Binding SdhE with an antibody Fv: what each substitution does at the interface

The surface to be bound here is chemically mixed. Greasy side chains from the helices lie close to arginines, a histidine and several acids, and the chain ends in a short, strongly charged tail. A binder has to bury the greasy parts without stranding any charge, and it has to give the charged and polar groups partners of the right kind. The target is the FAD assembly factor SdhE, a small protein that helps attach the FAD cofactor to succinate dehydrogenase. The binder is an antibody Fv, with a heavy chain (HC) and a light chain (LC).

Every structure and every verdict on binding below is computed, resting on how a structure prediction model judged the interface; nothing has been measured.

Target sequence: MTGLILSSAELDPRRRRILFRCWHRGIREMDLILGQFAEAEIAQMDEATLDELERIMSEEDQDLVKYITGASPVPAHLQTPLFERIAACRPDFSPVTLEGLGRSE
Starting binder, HC and LC: VH: QVQLVQSGAEVKKPGASVKVSCKASGYTFTDYYIHWVRQAPGQRLEWMGDIYNLLGTTGYNQKFKGRVTITRDTSASTAYMELSSLRSEDTAVYYCARYREYALDSWGQGTLVTVSS VL: DIVMTQSPLSLPVTPGEPASISCRSRQSLVDVFGLNYLAWYLQKPGQSPQLLIYKVSNRASGVPDRFSGSGSGTDFTLKISRVEAEDVGVYYCFQDKGIPFTFGGGTKLEIK

This is the structural model for those sequences.
């Protein structure tokens, strides 16, 4: 299991729930986008950033994919530095990369 | 109501290809994966691959080594599975199924593909 | 590949009696958050498979409460508290933790 690193600092219940949700979207592409991003950054996020991440996560996955890939314009409520960082870190969706993920671990 | 309707039975010679269609209705096609699963006579179900209909990104069972190609036409709400270089052991019923919330929750009626010389 | 092994292969049951089907995976199906990627399907004679249980123990819509699932990691069980004639068919466990996704070999439930 290389897509989930829980051997770092112990996370509080809120951060653990958010990280769980990021990795368990049910769509490999969204797991990769949100799970990898959150795993790298969630320990250092302040409460306001966590609130914003949860708001982003409330969007439908199909819409998020369109915003992140540029297939649809980003709506005003998502025009934030956090969303821009998520979109900028978009991973390679090649078959090898997606097959390596399987379902989250 | 969710429905997946597959194309009809096919009879093929070894070495040929077959393309099975799976037309979805009753839900937003691009929201979910379509998976392809086959079942040879008297055998277990065997996963072949899948497609995320919004992006067209695919995952494959390496057992088929590039003989399987999964595609979709979003304007027709239809997924396709093409299996090339057919062999007699490819004789099976081929199913499409929708993947939603950690399960294959709706299945097509199946398409029998018979490969015989 | 994650090999999935079911037992028994054939399960004759008297109507009204309980039934139990075992599924074992060669690799753990649980992730670090405790989610197990295990589902159960029923294929009735002449029909497509249908979902019974997902995530080990969650019944799919319309599935009677006499069906229950349990287990974690590598050992999983499907139980039918009181078998009815409509329950005949082949039961398959399925893992979607790792590609390729794999099914068990099936358990044929029959009324004796």

Numbering runs sequentially along each chain as shown, so it differs from the usual antibody schemes. In the starting model, HC D50 pairs with target R28, HC L54 and L55 cover target V65, and LC F33 sits among target L19, F20 and W23. LC loops 1 and 3 line the target's tail, from R103 to E105. This starting binder is the first baseline. Each step is compared with the baseline of the moment, which changes only when a step improves on it.

Step 1 is D to N at position 96 of the LC. The N96 form of the binder is predicted to grip the target less tightly, so the baseline stays as it is. Position 96 is in the third LC loop, where the aspartate only grazes target R103. Asparagine is nearly the same size but has no charge, and a weaker pull on the arginine is a plausible reason. The model finds no reliable placement for the variant, so its contacts can't be compared.

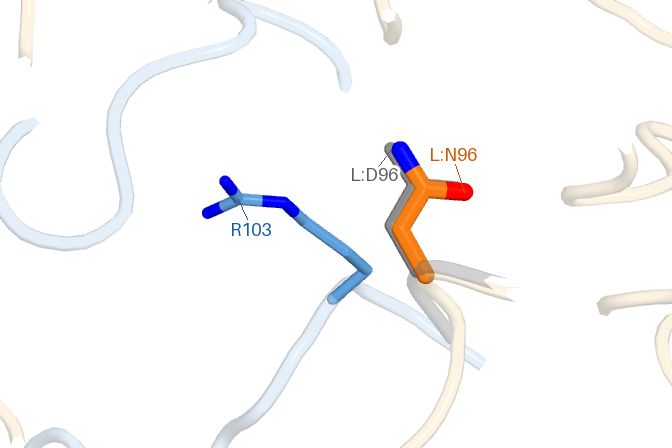
D to N at LC position 96, laid onto the earlier design's pose, with target R103; the old side chain is gray, the new one orange and the target blue. These views use one predicted model apiece and draw its polar contacts as dashes; the text goes by what most predictions agree on, which may be fewer bonds.

Step 2 is D to N at position 50 of the HC. With N50, this binder is expected to grip the target far worse, and the baseline is kept. D50 lies in the second HC loop and forms a salt bridge with target R28. Asparagine keeps the shape but loses the negative charge, which probably leaves R28 without its ionic partner. No dependable pose comes back for this variant.

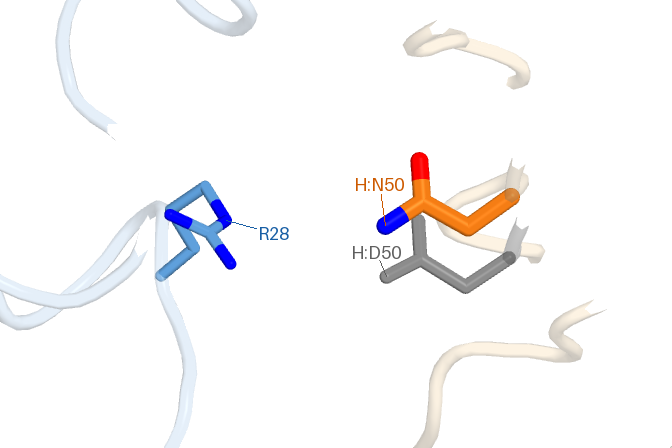
D to N at HC position 50, with target R28.

Step 3 pairs D to I at HC position 50 with Y to I at HC position 102. All told, the I50 and I102 variant is predicted to bind the target much more weakly, and it is dropped. The baseline has the D50 salt bridge to target R28, and Y102, in the third HC loop, hydrogen-bonds to the backbone of target H24. Isoleucine can make neither contact through its side chain, which may explain the fall, though the two changes can't be separated here.

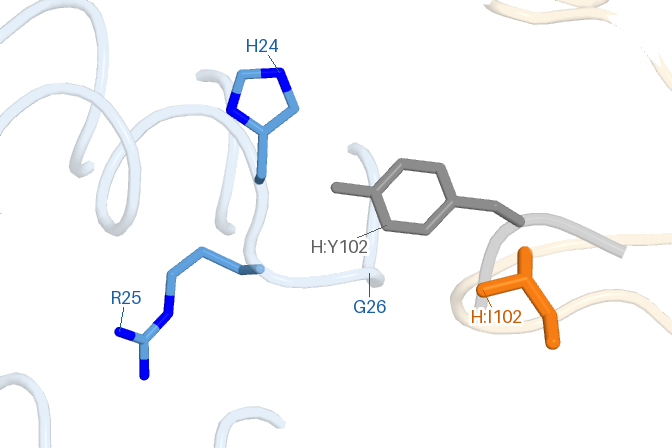
Y to I at HC position 102, with target H24, R25 and G26.

Step 4 is Y to H at position 33 of the HC. For the H33 variant, the interface with the target is predicted to bind far better, and H33 joins the baseline. Position 33 is in the first HC loop. The tyrosine packs on target I27 and R28 and hydrogen-bonds to R28 and E29; the histidine keeps only the packing on I27 and the bond to E29. Neighbors gain, with HC Y52 reaching target V65, HC T57 moving from L98 to F93, and LC F33 touching S8. The smaller ring may give these neighbors room to settle.

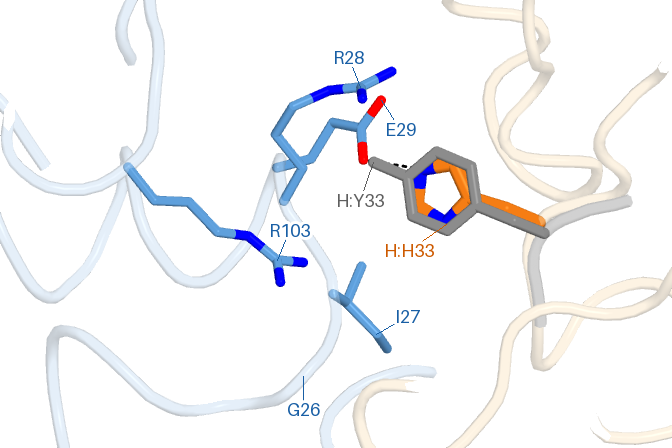
Y to H at HC position 33, with target G26, I27, R28, E29 and R103.

Step 5 combines Y to N at HC position 52 with F to M at LC position 33. The N52 and M33 form of the binder is predicted to grip the target far less tightly, and the baseline stands. Y52 packs on target I27, E29 and V65, while LC F33 is surrounded by S8, L19, F20, W23 and H24. Both substitutions remove an aromatic ring from a well-filled spot, a likely cause, but the pair gives no way to share out the blame.

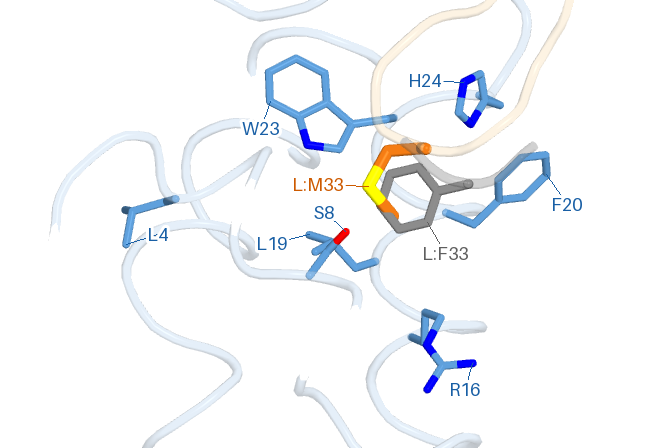
F to M at LC position 33, with target L4, S8, R16, L19, F20, W23 and H24.

Step 6 combines Y to P at HC position 52 with T to V at HC position 57. With P52 and V57, this binder is expected to grip the target far worse, so neither is kept. The tyrosine's ring covers I27, E29 and V65 of the target, and T57 hydrogen-bonds to E29 while resting against F93. Proline is small and stiffens the loop, and valine has no hydroxyl, so either could do harm. The model can't place the altered binder with any certainty.

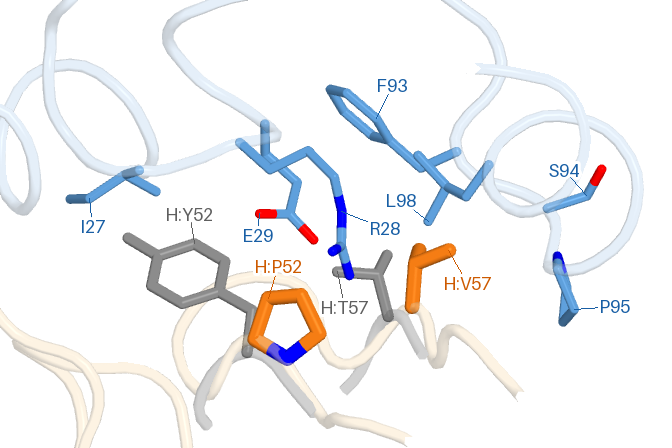
Y to P at HC position 52 and T to V at HC position 57, laid onto the earlier design's pose, with target I27, R28, E29, F93, S94, P95 and L98.

Step 7 combines Y to W at HC position 52 with L to F at HC position 54. All told, the W52 and F54 variant is predicted to bind the target more weakly, and the baseline is unchanged. The contacts don't explain this. W52 still touches target I27, E29 and V65, and F54 still touches V65 and K66, just as the smaller side chains do. Bulk that fits less comfortably is one possibility.

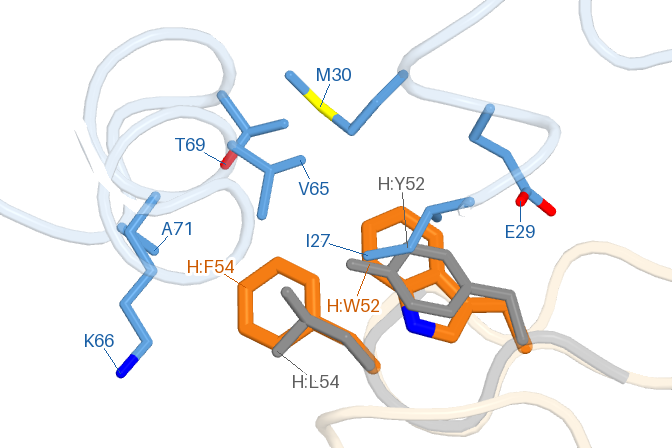
Y to W at HC position 52 and L to F at HC position 54, with target I27, E29, M30, V65, K66, T69 and A71.

Step 8 makes three changes: L to V at HC position 55, Y to L at LC position 37 and D to E at LC position 96. For this triple variant, the interface with the target is predicted to bind far worse, and all three are set aside. L55 packs on target E29, V65 and T69, but V55 only skims the last two. LC Y37 gives up its hydrogen bond to H24 and its packing on R103, and E96 doesn't keep the salt bridge that D96 makes with R103. Shorter or differently sized side chains seem to leave gaps, but which loss matters most is unknown.

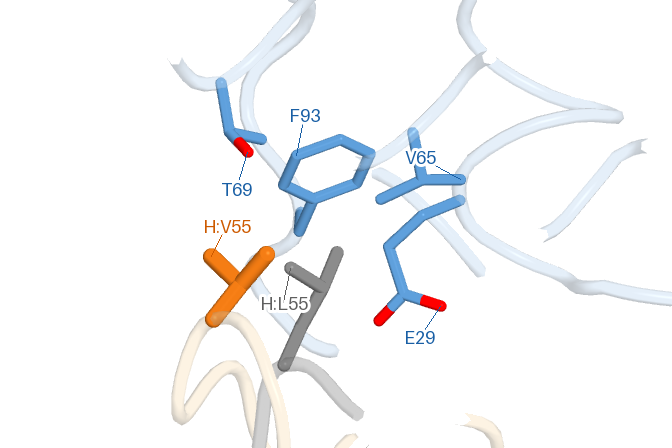
L to V at HC position 55, with target E29, V65, T69 and F93.

Step 9 combines Y to D at HC position 102 with I to Y at LC position 99. The D102 and Y99 form of the binder is predicted to grip the target less tightly, and the baseline remains. LC Y99 gains contact, with a hydrogen bond to target R28 and packing on R28, L98 and E99. HC D102, however, merely brushes G26, where the tyrosine packs on H24 and G26 and bonds to the backbone of H24. The loss of that large aromatic side chain may outweigh the gain on the LC.

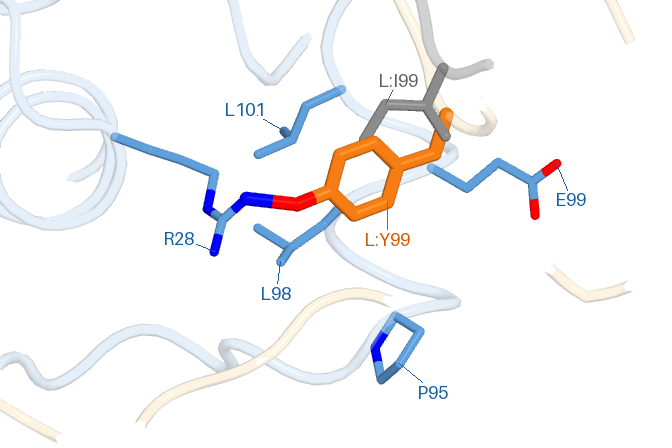
I to Y at LC position 99, with target R28, P95, L98, E99 and L101.

Step 10 makes three changes: D to N at HC position 31, Y to E at HC position 99 and V to R at LC position 32. With these three, this binder is expected to grip the target better, and all of them enter the baseline. N31 packs on target Q62 as the aspartate did, and E99 has little contact, like the tyrosine before it. The clearest difference is LC R32, which forms a salt bridge with target E39 where valine had only slight contact. Opposite charges fit well there, though the three changes aren't tested apart. HC Y102 also now bonds to D31 of the target instead of the backbone of H24.

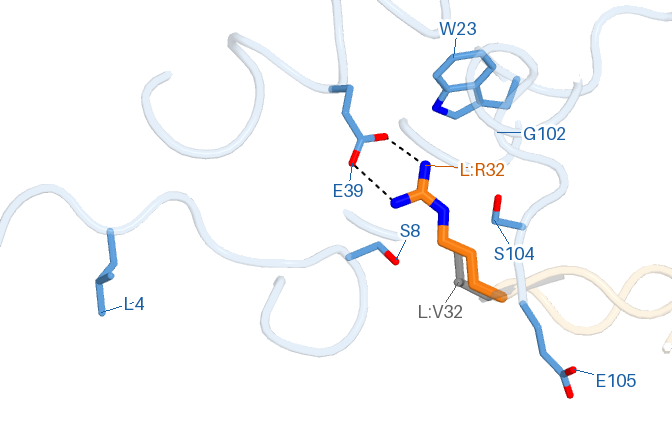
V to R at LC position 32, with target L4, S8, W23, E39, G102, S104 and E105.

Step 11 is Y to F at position 102 of the HC. All told, the F102 variant is predicted to bind the target far more weakly, and the tyrosine stays. In the baseline, Y102 packs on target H24, G26 and D31 and hydrogen-bonds to D31 and to the backbone of R25 and G26. Phenylalanine still packs on H24 and G26, but those bonds are gone and the whole pose shifts. Since only the hydroxyl is removed, its polar contacts are the likely reason.

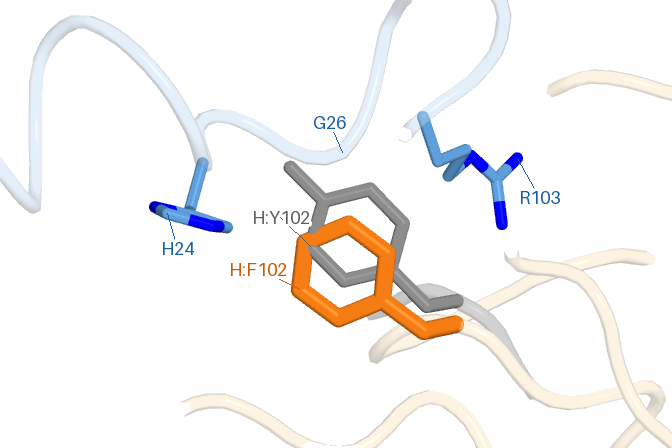
Y to F at HC position 102, with the old binder laid onto the new pose and target H24, G26 and R103.

Step 12 combines Y to F at HC position 102 with K to R at LC position 97. For the F102 and R97 variant, the interface with the target is predicted to bind far worse, and the baseline holds. LC K97 packs on target R103. The loss of the HC hydroxyl, already costly by itself in step 11, could account for the result, so this says little about R97. No trustworthy pose is available to check.

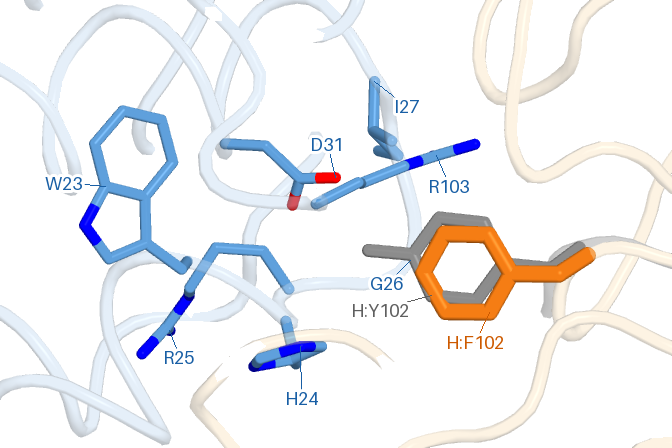
Y to F at HC position 102, laid onto the earlier design's pose, with target W23, H24, R25, G26, I27, D31 and R103.

Step 13 combines Y to F at LC position 37 with F to Y at LC position 101. The F37 and Y101 form of the binder is predicted to grip the target about as tightly as before, so the baseline isn't replaced. F37 keeps its packing on target R103 but loses the hydrogen bond to H24. Y101 gains one to R103. Moving a hydroxyl from one position to the other may roughly balance out.

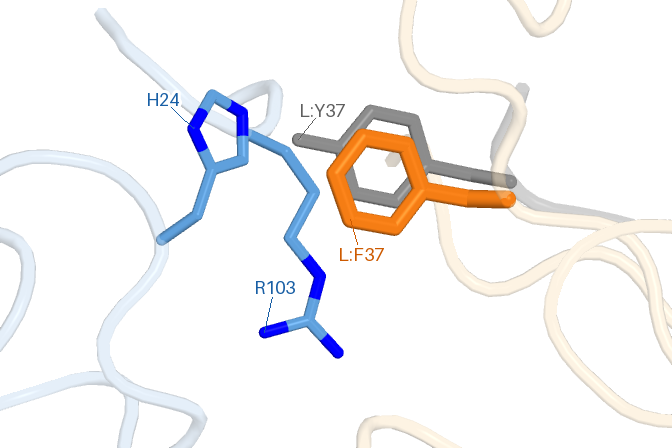
Y to F at LC position 37, with target H24 and R103.

Step 14 is L to N at position 55 of the HC. With N55, this binder is expected to grip the target far worse, and the leucine is retained. L55 packs on target E29 and V65. Asparagine is polar and a poor match for the greasy V65, which probably costs the loop its anchor. The model gives no settled arrangement for the variant.

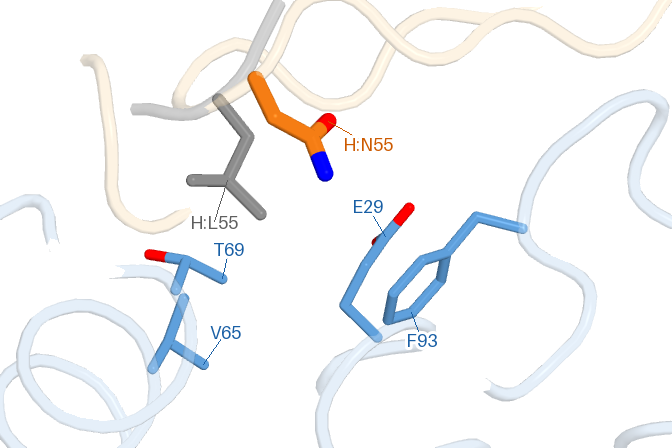
L to N at HC position 55, with target E29, V65, T69 and F93.

Step 15 combines K to R at LC position 97 with F to Y at LC position 101. All told, the R97 and Y101 variant is predicted to bind the target more strongly, and both become part of the baseline. R97 forms a salt bridge with target E105, bonds to the backbone of R103 and packs on G102, while Y101 hydrogen-bonds to R103. HC E99, carried since step 10, now pairs with R103 too. Better-matched charge and polarity along the tail is a reasonable explanation, with the credit shared between the two.

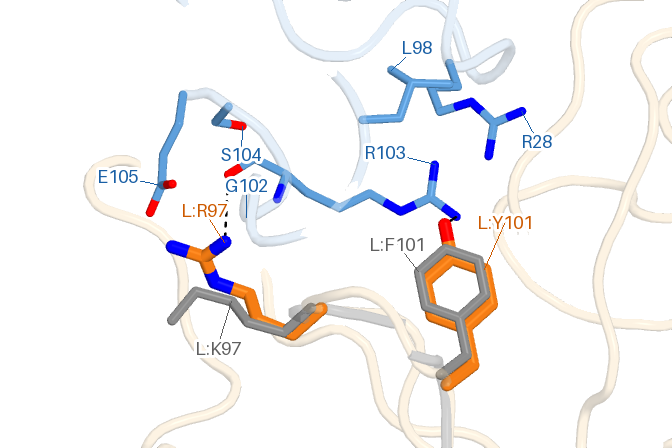
K to R at LC position 97 and F to Y at LC position 101, with target R28, L98, G102, R103, S104 and E105.

Step 16 is D to S at position 31 of the LC. For the S31 variant, the interface with the target is predicted to bind far worse, and D31 stays. This aspartate, in the first LC loop, hydrogen-bonds to target H24 and S104. Serine is shorter and uncharged, so it may fail to hold both partners. The modelled complex is too uncertain to show what replaces them.

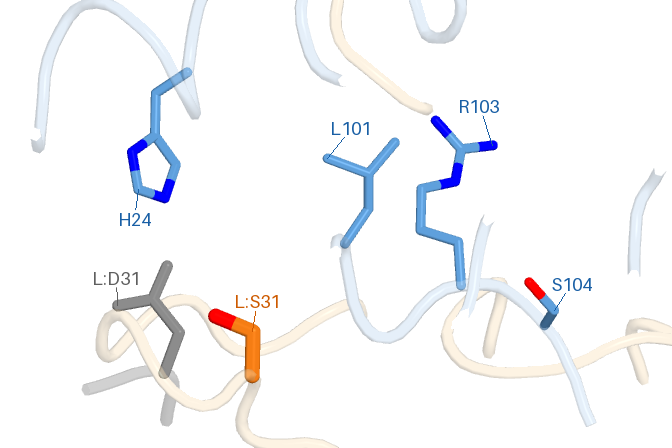
D to S at LC position 31, with target H24, L101, R103 and S104.

Step 17 is T to I at position 57 of the HC. The I57 form of the binder is predicted to grip the target far less tightly, and the threonine is kept. I57 still packs on target E29 and F93, but the hydrogen bond to E29 is lost. Leaving that acid without a polar partner is the probable cost.

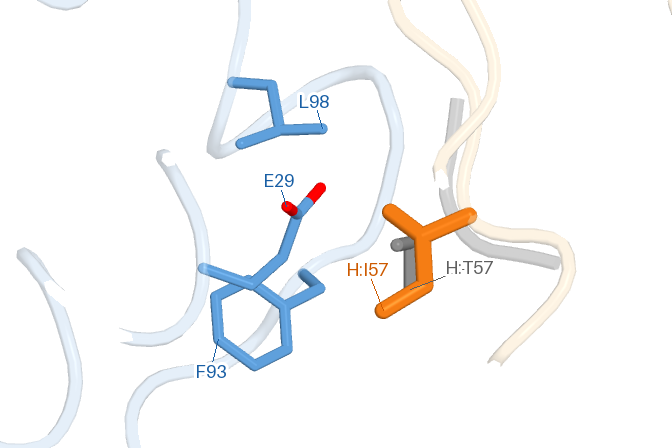
T to I at HC position 57, with target E29, F93 and L98.

Step 18 makes three changes: G to Y at HC position 59, Y to V at HC position 102 and I to L at LC position 99. With all three, this binder is expected to grip the target far worse, and none is adopted. HC Y59 adds plenty of contact, to target R28, F93, P95 and L98, and LC L99 still packs on L98. HC V102, though, keeps only packing on R103 and loses the hydrogen bonds to D31 and the backbone of G26. The pose shifts as well. The missing polar contacts at 102 may be decisive, but the trio can't be untangled.

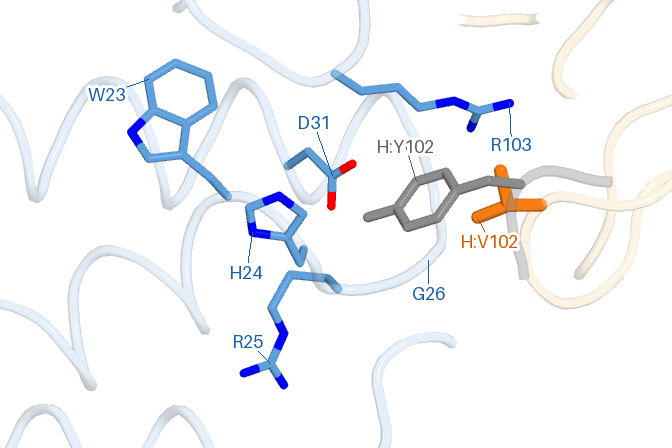
Y to V at HC position 102, with target W23, H24, R25, G26, D31 and R103.

The best design overall is therefore the baseline set at step 15. It carries H33, N31 and E99 in the HC, and R32, R97 and Y101 in the LC. It is predicted to bind far better than the starting binder, with a confidently modelled interface, though whether it really binds is unknown.

Final binder, HC and LC: VH: QVQLVQSGAEVKKPGASVKVSCKASGYTFTNYHIHWVRQAPGQRLEWMGDIYNLLGTTGYNQKFKGRVTITRDTSASTAYMELSSLRSEDTAVYYCAREREYALDSWGQGTLVTVSS VL: DIVMTQSPLSLPVTPGEPASISCRSRQSLVDRFGLNYLAWYLQKPGQSPQLLIYKVSNRASGVPDRFSGSGSGTDFTLKISRVEAEDVGVYYCFQDRGIPYTFGGGTKLEIK

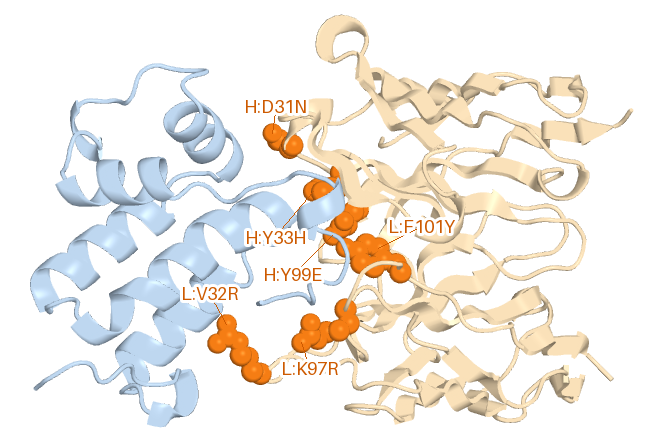
The whole final complex, with the target in pale blue, the binder in pale orange and the side chains that differ from the start as orange spheres.

What this target wants, as far as the predictions go, is charge matched to charge around a well-packed greasy core. At HC position 50 they favor an aspartate facing target R28; asparagine fails there even alone. At HC 57 they favor threonine, which both bonds to E29 and packs on F93, and greasy replacements do badly. HC 102 wants a tyrosine, ring and hydroxyl together: phenylalanine alone is much worse, and isoleucine, aspartate and valine all appear in losing combinations. HC 55 wants leucine against V65, with asparagine clearly poor and valine doubtful. HC 33 favors the smaller histidine over tyrosine.

On the LC, the predictions favor aspartate at 31, near H24 and S104, and at 96, near R103. Arginines at 32 and 97, facing E39 and E105, and tyrosine at 101 come with gains, but always alongside other changes. Aromatic side chains at HC 52 and LC 33 look worth keeping, on evidence that is also mixed with other edits. The things to avoid are neutralizing an acid that faces an arginine, removing a hydroxyl that bonds to the target, and judging a substitution by added contact alone, since steps 9 and 18 both gain contacts and still lose ground.